The target is a DUF3791 domain-containing protein from Bacillota.

Target sequence: METLNYNFTDSQKESCAVSLMRDAVEELSLREGISYEDALLRFTSSKVYEALFDYDTGIWRESPDYLLNLYDYCIS

Starting antibody Fv, with heavy (HC) and light (LC) chains each numbered sequentially: VH: QVQLVQSGAEVKKPGASVKVSCKAFGYTFDDYVIHWVRQAPGQGLEWVGWIAGGVRFSNYAQKFQGRVTMTRDTSISTAYMELSRLRSDDTAVYYCARSELIKRAPLGFVYWGQGTMVTVSS VL: DIQMTQSPSSVSASVGDRVTIACRASQSISNNLNWYQQRPGKAPQLLIYAASKLGSGVPSRFSGSGSGTDFTLTINSLQPEDFATYYCQQAYPNTATFGGGTKLEIK

A model of the two together, with the target as the first chain:
């Protein structure tokens, strides 16, 4: 690429978002001492989940720690 | 040093819109959140909402949902708040304030803009 | 949304007095409560965060206490510069709701 990452496909963005969510939900599960399924339910019920898969937000480019911080900032 | 500089005072008629800017200096804009807080003359502080600096993600107080839009331009480290369908009770000083995003809980607003007076009158 | 109720709405006091200001949240917010001081024509300034921790450069005559739903700001030995309006704020979760304010006036 011309040193810039502007041309990701929607399929590539989805792959990033799914990987990001899996890592963040795994950390949430460990942190809260709950099952992965329960952590996933909490996360997918949040406004942050909807925003993660709206690729114009840019959240799909961020780290799992950033995503979890955003989740915590929105929902306790 | 960290500084938030807001756009100048505005006078608007009812039904119009206003867009207030908040330019950030002295820190990495993308790593933080900008809150908007207003204060009507002689009244208390009222939280309007926040926008993340690094991503297009925002949250609004329920009272303002549907009338407020918060945006940002990361290339010039600037946050914007636009309030539409203005009424006389929207007359207030509008402040921007910085908050940490990477903390699990906000540590309070240490850095505030100077405020922007918006007057809505017939 | 969480409602923050602040009392009293105003108080008259003299230099050297001790003043307490109360703040109640409509539901538990743990220790996620901040206090601000605002002088006329100025932006608010952070005094207390996490219910009891002093902000940078804040004099030790200010203290905060409480957790859950009931919180208190105490000002020991009032100074002339302390006559201002004080606001509590819930800082977490998702919103930053302020109390109605307490105006501290010189008697």
């Amino acid at each position: 690429m011309e040193t810039l990452n502007y041309n990701f496909t929607d399929s590539q963005k989805e792959s990033c978002a799914v990987s990001l969510m899996r890592d963040a939900v795994e950390e949430l599960s460990l942190r809260e001492g709950i099952s992965y399924e329960d952590a996933l339910l909490r996360f997918t019920s949040s406004k942050v989940y909807e925003a993660l898969f709206d690729y114009d937000t840019g959240i799909w480019r961020e780290s799992p720690d950033y995503l979890l911080n955003l989740y915590d900032y929105c929902i306790s | 040093q960290v500084q938030l500089v807001q756009s100048g005072a505005e006078v608007k008629k009812p039904g119009a819109s206003v867009k207030v800017s908040c330019k950030a200096f002295g820190y990495t804009f993308d790593d933080y959140v900008i809150h908007w807080v207003r204060q009507a003359p002689g009244q208390g502080l009222e939280w309007v909402g926040w926008i993340a600096g690094g991503v297009r993600f925002s949250n609004y107080a329920q009272k303002f949902q549907g009338r407020v839009t918060m945006t940002r331009d990361t290339s010039i480290s600037t946050a914007y708040m636009e309030l539409s369908r203005l009424r006389s009770d929207d007359t207030a000083v509008y402040y921007c304030a910085r908050s940490e995003l990477i903390k699990r809980a906000p540590l309070g607003f240490v850095y505030w803009g100077q405020g922007t007076m918006v007057t809505v009158s017939s | 949304d969480i409602q923050m109720t602040q009392s009293p709405s105003s108080v008259s006091a003299s230099v050297g007095d001790r003043v307490t200001i109360a703040c109640r949240a409509s539901q538990s917010i743990s220790n996620n409560l901040n206090w601000y001081q605002q002088r006329p024509g100025k932006a608010p300034q952070l005094l207390i965060y996490a219910a009891s921790k002093l902000g940078s450069g804040v004099p030790s005559r200010f203290s905060g206490s409480g957790s859950g739903t009931d919180f208190t700001l105490t000002i020991n030995s009032l100074q002339p510069e302390d006559f201002a309006t004080y606001y509590c704020q819930q800082a977490y979760p998702n919103t930053a709701t302020f109390g109605g304010g307490t105006k501290l006036e010189i008697k």

Nothing here is measured: both the structures and the outcomes are computed predictions.

## Round 1: HC 56, 57, 106 and LC 93

For binding, mutating HC arginine 56 to tyrosine, HC phenylalanine 57 to leucine, HC proline 106 to asparagine and LC proline 93 to glycine is predicted to be detrimental. HC Phe57, in CDR-H2, lies against target Lys47, Val48, Ala51, Ile59, Leu70 and Cys74, a largely hydrophobic patch where leucine reaches only Lys47 and Leu70. HC Tyr56 keeps the backbone hydrogen bond to target Thr57, HC Asn106 makes no lasting contact, and LC Gly93 loosens the packing on target Ser76. The leucine looks the likeliest cause, and the starting sequence remains the working design.

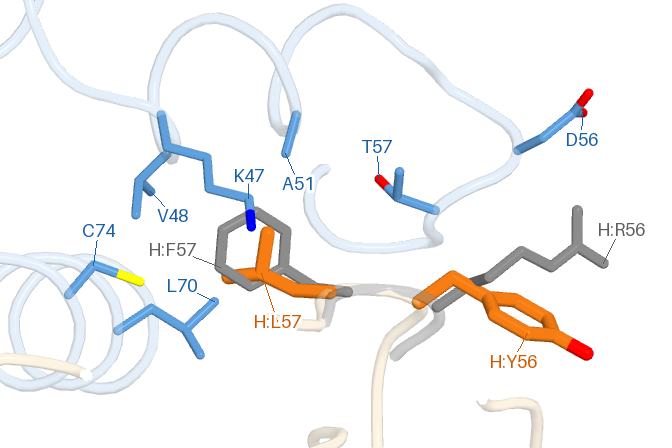
HC phenylalanine 57 to leucine and arginine 56 to tyrosine, with old side chains gray, new ones orange, and target residues including Lys47, Thr57 and Leu70 blue. These views use one predicted model apiece and draw its polar contacts as dashes; some don't hold up in repeat predictions, and the text doesn't count them.

## Round 2: HC 101 and 102

Introducing HC leucine 101 to aspartate and HC isoleucine 102 to proline lowers the predicted affinity. HC Leu101, in CDR-H3, rests on target Tyr66, Leu70 and Tyr73, while HC Ile102 only grazes target Asn69. The variant cannot be placed reliably, but a charge on that hydrophobic helix face and a proline in the loop could each be costly.

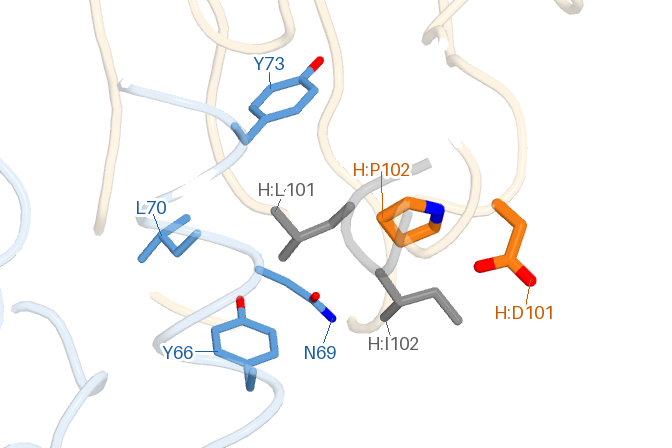
HC leucine 101 to aspartate and isoleucine 102 to proline, overlaid on the earlier pose beside target Tyr66, Asn69, Leu70 and Tyr73.

## Round 3: HC 55 and 99

With HC valine 55 to phenylalanine and HC serine 99 to methionine, one would expect much weaker binding than with the working design. HC Val55 fits against target Ile59, Glu62 and Tyr66, and HC Ser99 hydrogen-bonds to target Tyr73. Both replacements are bulkier, so crowding is plausible, though there is no dependable pose to show it.

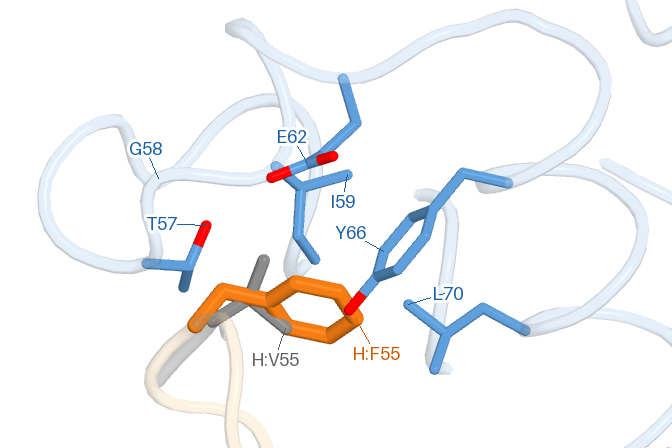
HC valine 55 to phenylalanine, overlaid on the earlier pose beside target Ile59, Glu62 and Tyr66.

## Round 4: HC 57 and LC 93

Pairing HC phenylalanine 57 to leucine with LC proline 93 to glycine is computed to be detrimental to binding. This removes the aromatic ring from the patch around target Val48 and the proline ring from beside target Ser76. The variant's placement is uncertain, and either loss might contribute.

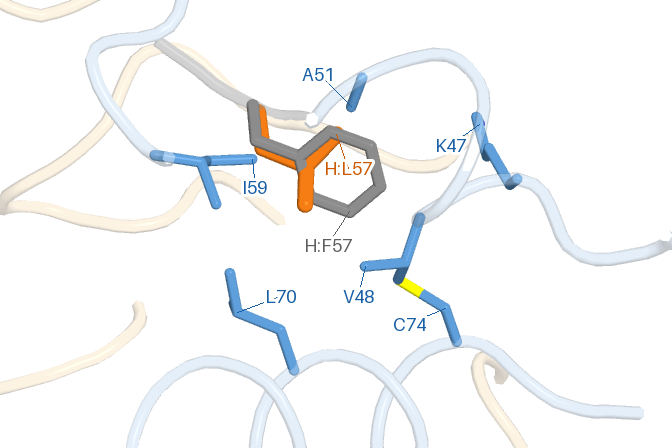
HC phenylalanine 57 to leucine, near target Val48, Ala51, Ile59 and Leu70.

## Round 5: HC 55

Mutating HC valine 55 to isoleucine sharply lowers the modelled affinity. Isoleucine keeps valine's branching and hydrophobicity and adds just a methylene, yet no convincing complex emerges. I infer that there is very little spare room between target Ile59, Glu62 and Tyr66.

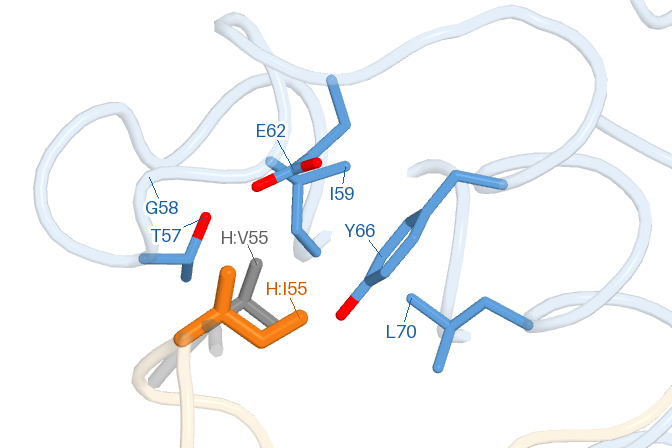
HC valine 55 to isoleucine, near target Ile59, Glu62 and Tyr66.

## Round 6: HC 57

One would expect HC phenylalanine 57 to leucine, on its own, to weaken binding. This isolates a mutation shared by rounds 1 and 4 and shows that it is enough to cause a setback. The pose is unresolved here, but round 1 suggests that leucine cannot span the surface the ring covers.

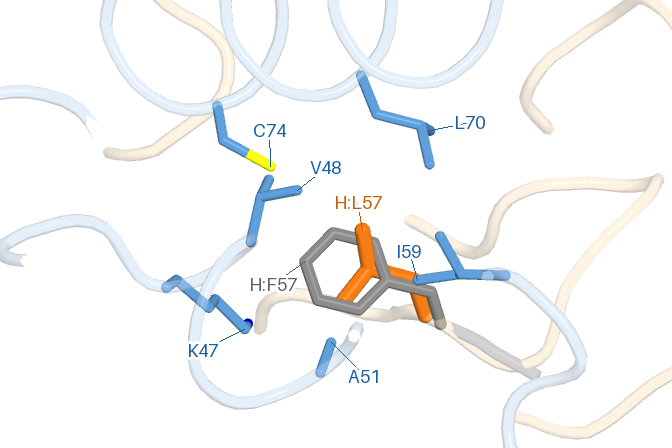
HC phenylalanine 57 to leucine, among target Lys47, Val48, Ala51, Ile59, Leu70 and Cys74.

## Round 7: HC 56

As far as binding goes, HC arginine 56 to serine is predicted to be beneficial. Both residues lie against target Thr57 and form the same backbone-to-backbone hydrogen bond with it, so the contacts do not explain the gain. Perhaps a long, flexible side chain is a burden where the main chain does the work. HC Ser56 enters the working design.

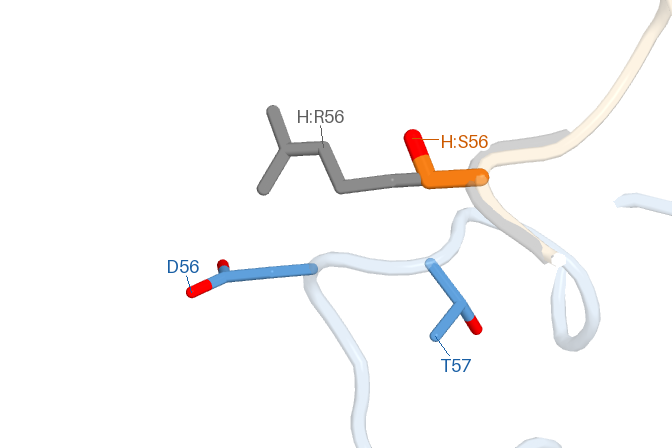
HC arginine 56 to serine, beside target Asp56 and Thr57.

## Round 8: HC 56, 57, 100 and LC 94

Introducing HC serine 56 to arginine, HC phenylalanine 57 to leucine, HC glutamate 100 to proline and LC asparagine 94 to aspartate lowers the computed affinity. LC Asp94 gains a salt bridge to target Lys47 and a backbone hydrogen bond to target Tyr73, which HC 100 merely brushes before and after. However, HC Leu57 holds only target Leu70, and HC Arg56 undoes the previous round. Those two changes probably outweigh any gain, and none of the four is kept.

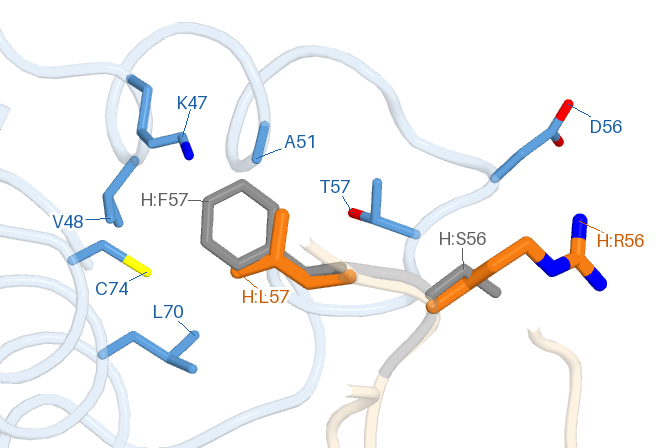
HC phenylalanine 57 to leucine and serine 56 to arginine, near target Lys47, Thr57 and Leu70.

## Round 9: HC 55 and 103

A variant with HC valine 55 to tyrosine and HC lysine 103 to histidine is expected to bind far more weakly. HC Lys103 touches target Asp72 but sits near the like charge of target Arg31, so histidine might have eased a repulsion. Without a trustworthy pose I can only suspect the tyrosine, another enlargement of HC Val55.

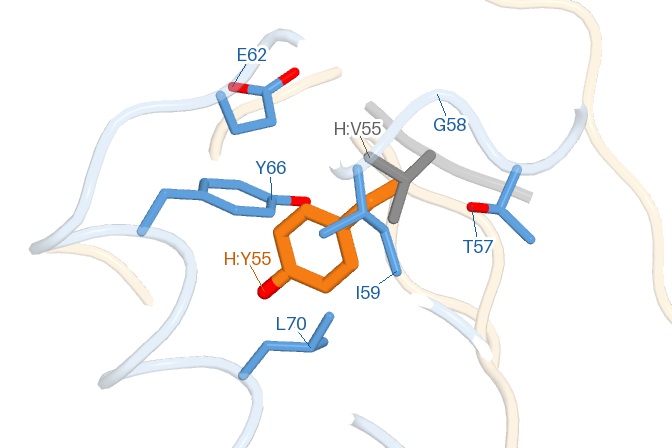
HC valine 55 to tyrosine, overlaid on the earlier pose near target Ile59, Glu62 and Tyr66.

## Round 10: HC 99

For binding, HC serine 99 to valine is modelled as strongly detrimental. Valine lacks the hydroxyl that bonds to target Tyr73, and the variant finds no clear docking position. In this sequence background, it seems that nothing compensates for the exchange.

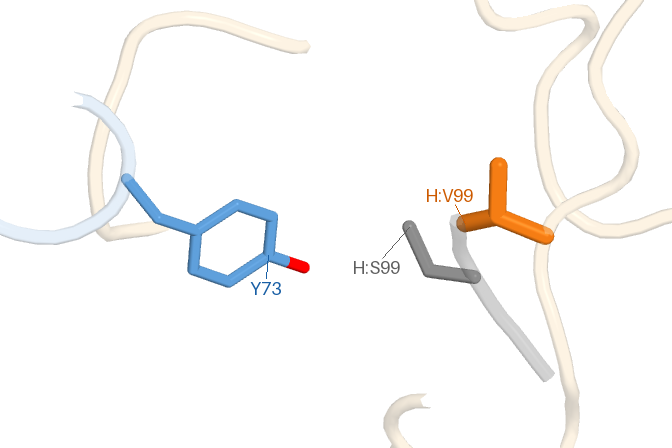
HC serine 99 to valine, overlaid on the earlier pose next to target Tyr73.

## Round 11: HC 54

Introducing HC glycine 54 to proline greatly lowers the predicted affinity. The glycine only skims target Glu62 and Tyr66, so lost contacts explain little. Proline restricts the backbone and may distort the loop carrying HC Val55 and HC Phe57, although the complex is too uncertain to confirm that.

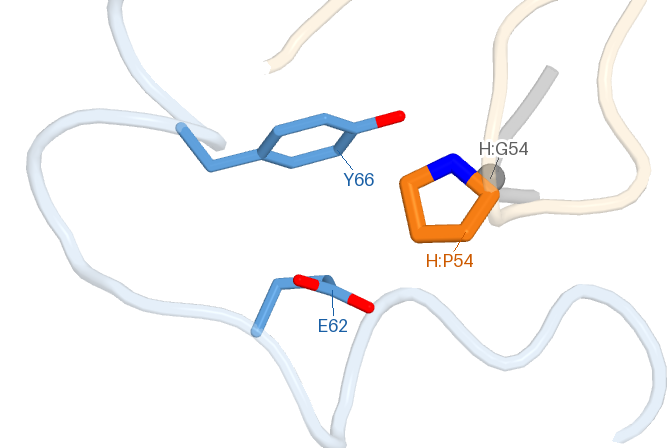
HC glycine 54 to proline, beside target Glu62 and Tyr66.

## Round 12: HC 100 and 107

With HC glutamate 100 to proline and HC leucine 107 to arginine, one would expect tighter binding. HC Leu107 has no persistent contact, whereas the longer arginine donates a hydrogen bond to the backbone of target Asp72 and lies against target Tyr73. LC Pro93 also picks up target Ile75. The arginine is the more obvious contributor, but HC Pro100, though hardly touching the target, may help shape the loop. Both join the working design.

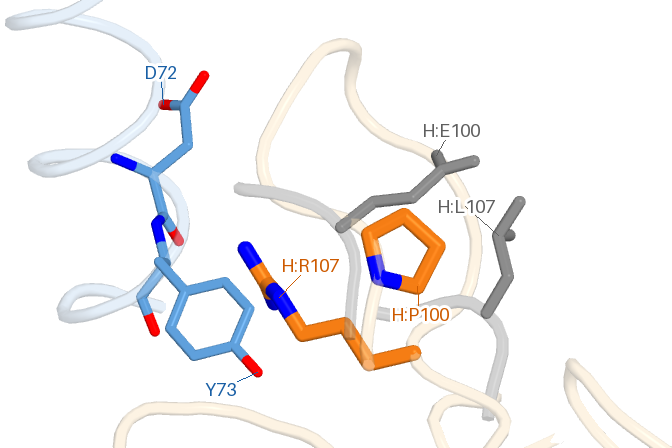
HC leucine 107 to arginine and glutamate 100 to proline near target Asp72 and Tyr73, with the old binder overlaid on the new pose.

## Round 13: HC 100, 101 and LC 92, 93

Combining HC proline 100 to glycine, HC leucine 101 to lysine, LC tyrosine 92 to aspartate and LC proline 93 to aspartate is predicted to be very detrimental to binding. In the working design, HC Leu101 covers target Tyr66, Asn69, Leu70 and Tyr73, and both LC residues engage target Ile75 and Ser76. Charges replace these packing side chains while glycine may loosen CDR-H3. No reliable pose results, and the effects cannot be separated.

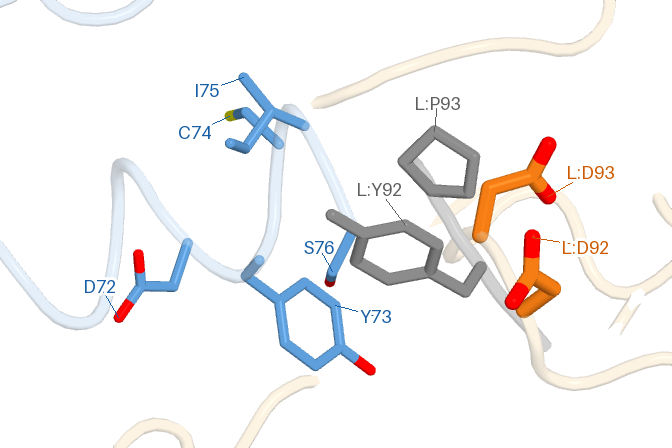
LC proline 93 to aspartate and tyrosine 92 to aspartate, along target Asp72 to Ser76.

## Round 14: HC 57 and 101

Mutating HC phenylalanine 57 to leucine and HC leucine 101 to tyrosine steeply lowers the computed affinity. The original residues both touch target Leu70, so the pair alters adjoining parts of one hydrophobic surface. Tyrosine may be too bulky here, compounding the lost phenylalanine, but the variant's geometry is undetermined.

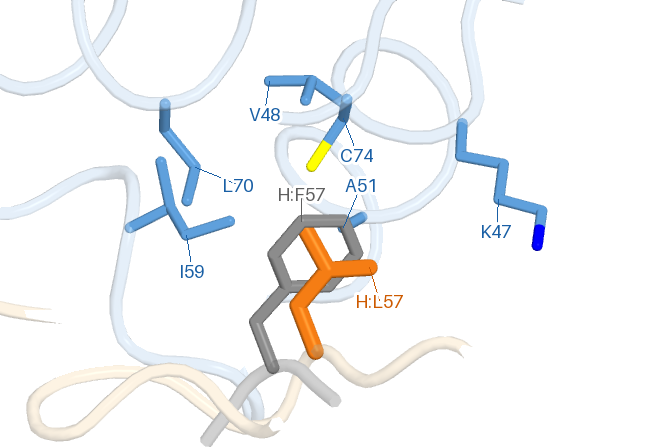
HC phenylalanine 57 to leucine, facing target Val48, Ile59, Leu70 and Cys74.

## Round 15: HC 30, 99 and LC 93, 94

One would expect the variant with HC aspartate 30 to threonine, HC serine 99 to valine, LC proline 93 to glycine and LC asparagine 94 to aspartate to bind more tightly than the working design. LC Asp94 forms a salt bridge with target Lys47 and stays against target Cys74, while losing a backbone hydrogen bond to target Tyr73. HC Val99 trades serine's hydrogen bond for packing on that tyrosine. LC Gly93 keeps only light contacts, and HC 30 remains marginal to target Tyr66.

The same valine was strongly unfavorable in round 10, so its effect appears to depend on context, perhaps on HC Pro100 and HC Arg107 or on the accompanying mutations. No single change can take the credit, and all four are kept.

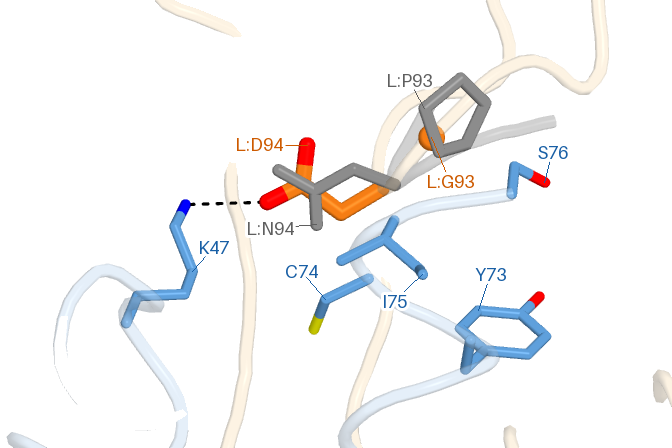
LC asparagine 94 to aspartate and proline 93 to glycine, beside target Lys47, Tyr73, Cys74, Ile75 and Ser76.

## The resulting design

The round 15 variant is the best overall and is predicted to bind far better than the start. It carries HC Thr30, Ser56, Val99, Pro100 and Arg107, with LC Gly93 and Asp94.

Final sequence: VH: QVQLVQSGAEVKKPGASVKVSCKAFGYTFTDYVIHWVRQAPGQGLEWVGWIAGGVSFSNYAQKFQGRVTMTRDTSISTAYMELSRLRSDDTAVYYCARVPLIKRAPRGFVYWGQGTMVTVSS VL: DIQMTQSPSSVSASVGDRVTIACRASQSISNNLNWYQQRPGKAPQLLIYAASKLGSGVPSRFSGSGSGTDFTLTINSLQPEDFATYYCQQAYGDTATFGGGTKLEIK

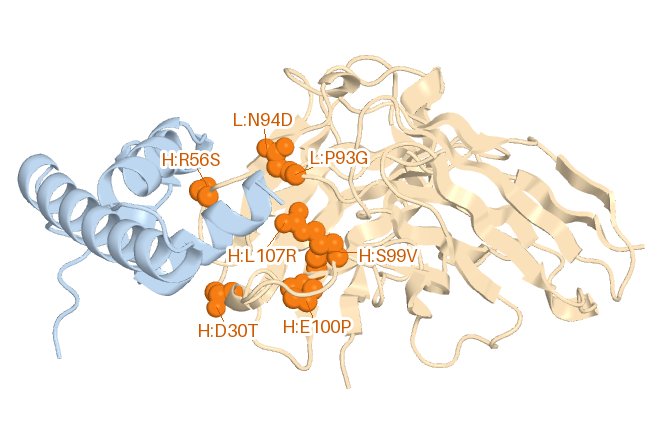
The whole final complex, with the target pale blue, the binder pale orange, and side chains that differ from the start as orange spheres.

## What this target wants

The predictions favor a closely fitted hydrophobic core. That means phenylalanine at HC 57 across the patch around target Val48, Ile59 and Leu70, valine at HC 55 against target Ile59, Glu62 and Tyr66, and leucine at HC 101 along the target helix from Tyr66 to Tyr73. Glycine is preferred at HC 54, and serine at HC 56, whose backbone pairs with target Thr57.

Around that core, the best model surrounds target Tyr73 with HC Val33, His35, Trp50, Val99 and Arg107. The arginine hydrogen-bonds to the target backbone at Asp72 and Tyr73, and LC Asp94 meets target Lys47, though neither mutation was tried alone.

The predictions argue against enlarging HC 55, shrinking HC 57 to leucine or putting proline at HC 54. Charged or aromatic residues at HC 101 also look unfavorable, on evidence from combined mutations only. At HC 99, valine is favored only as part of the final combination, so that position is best judged together with its surroundings.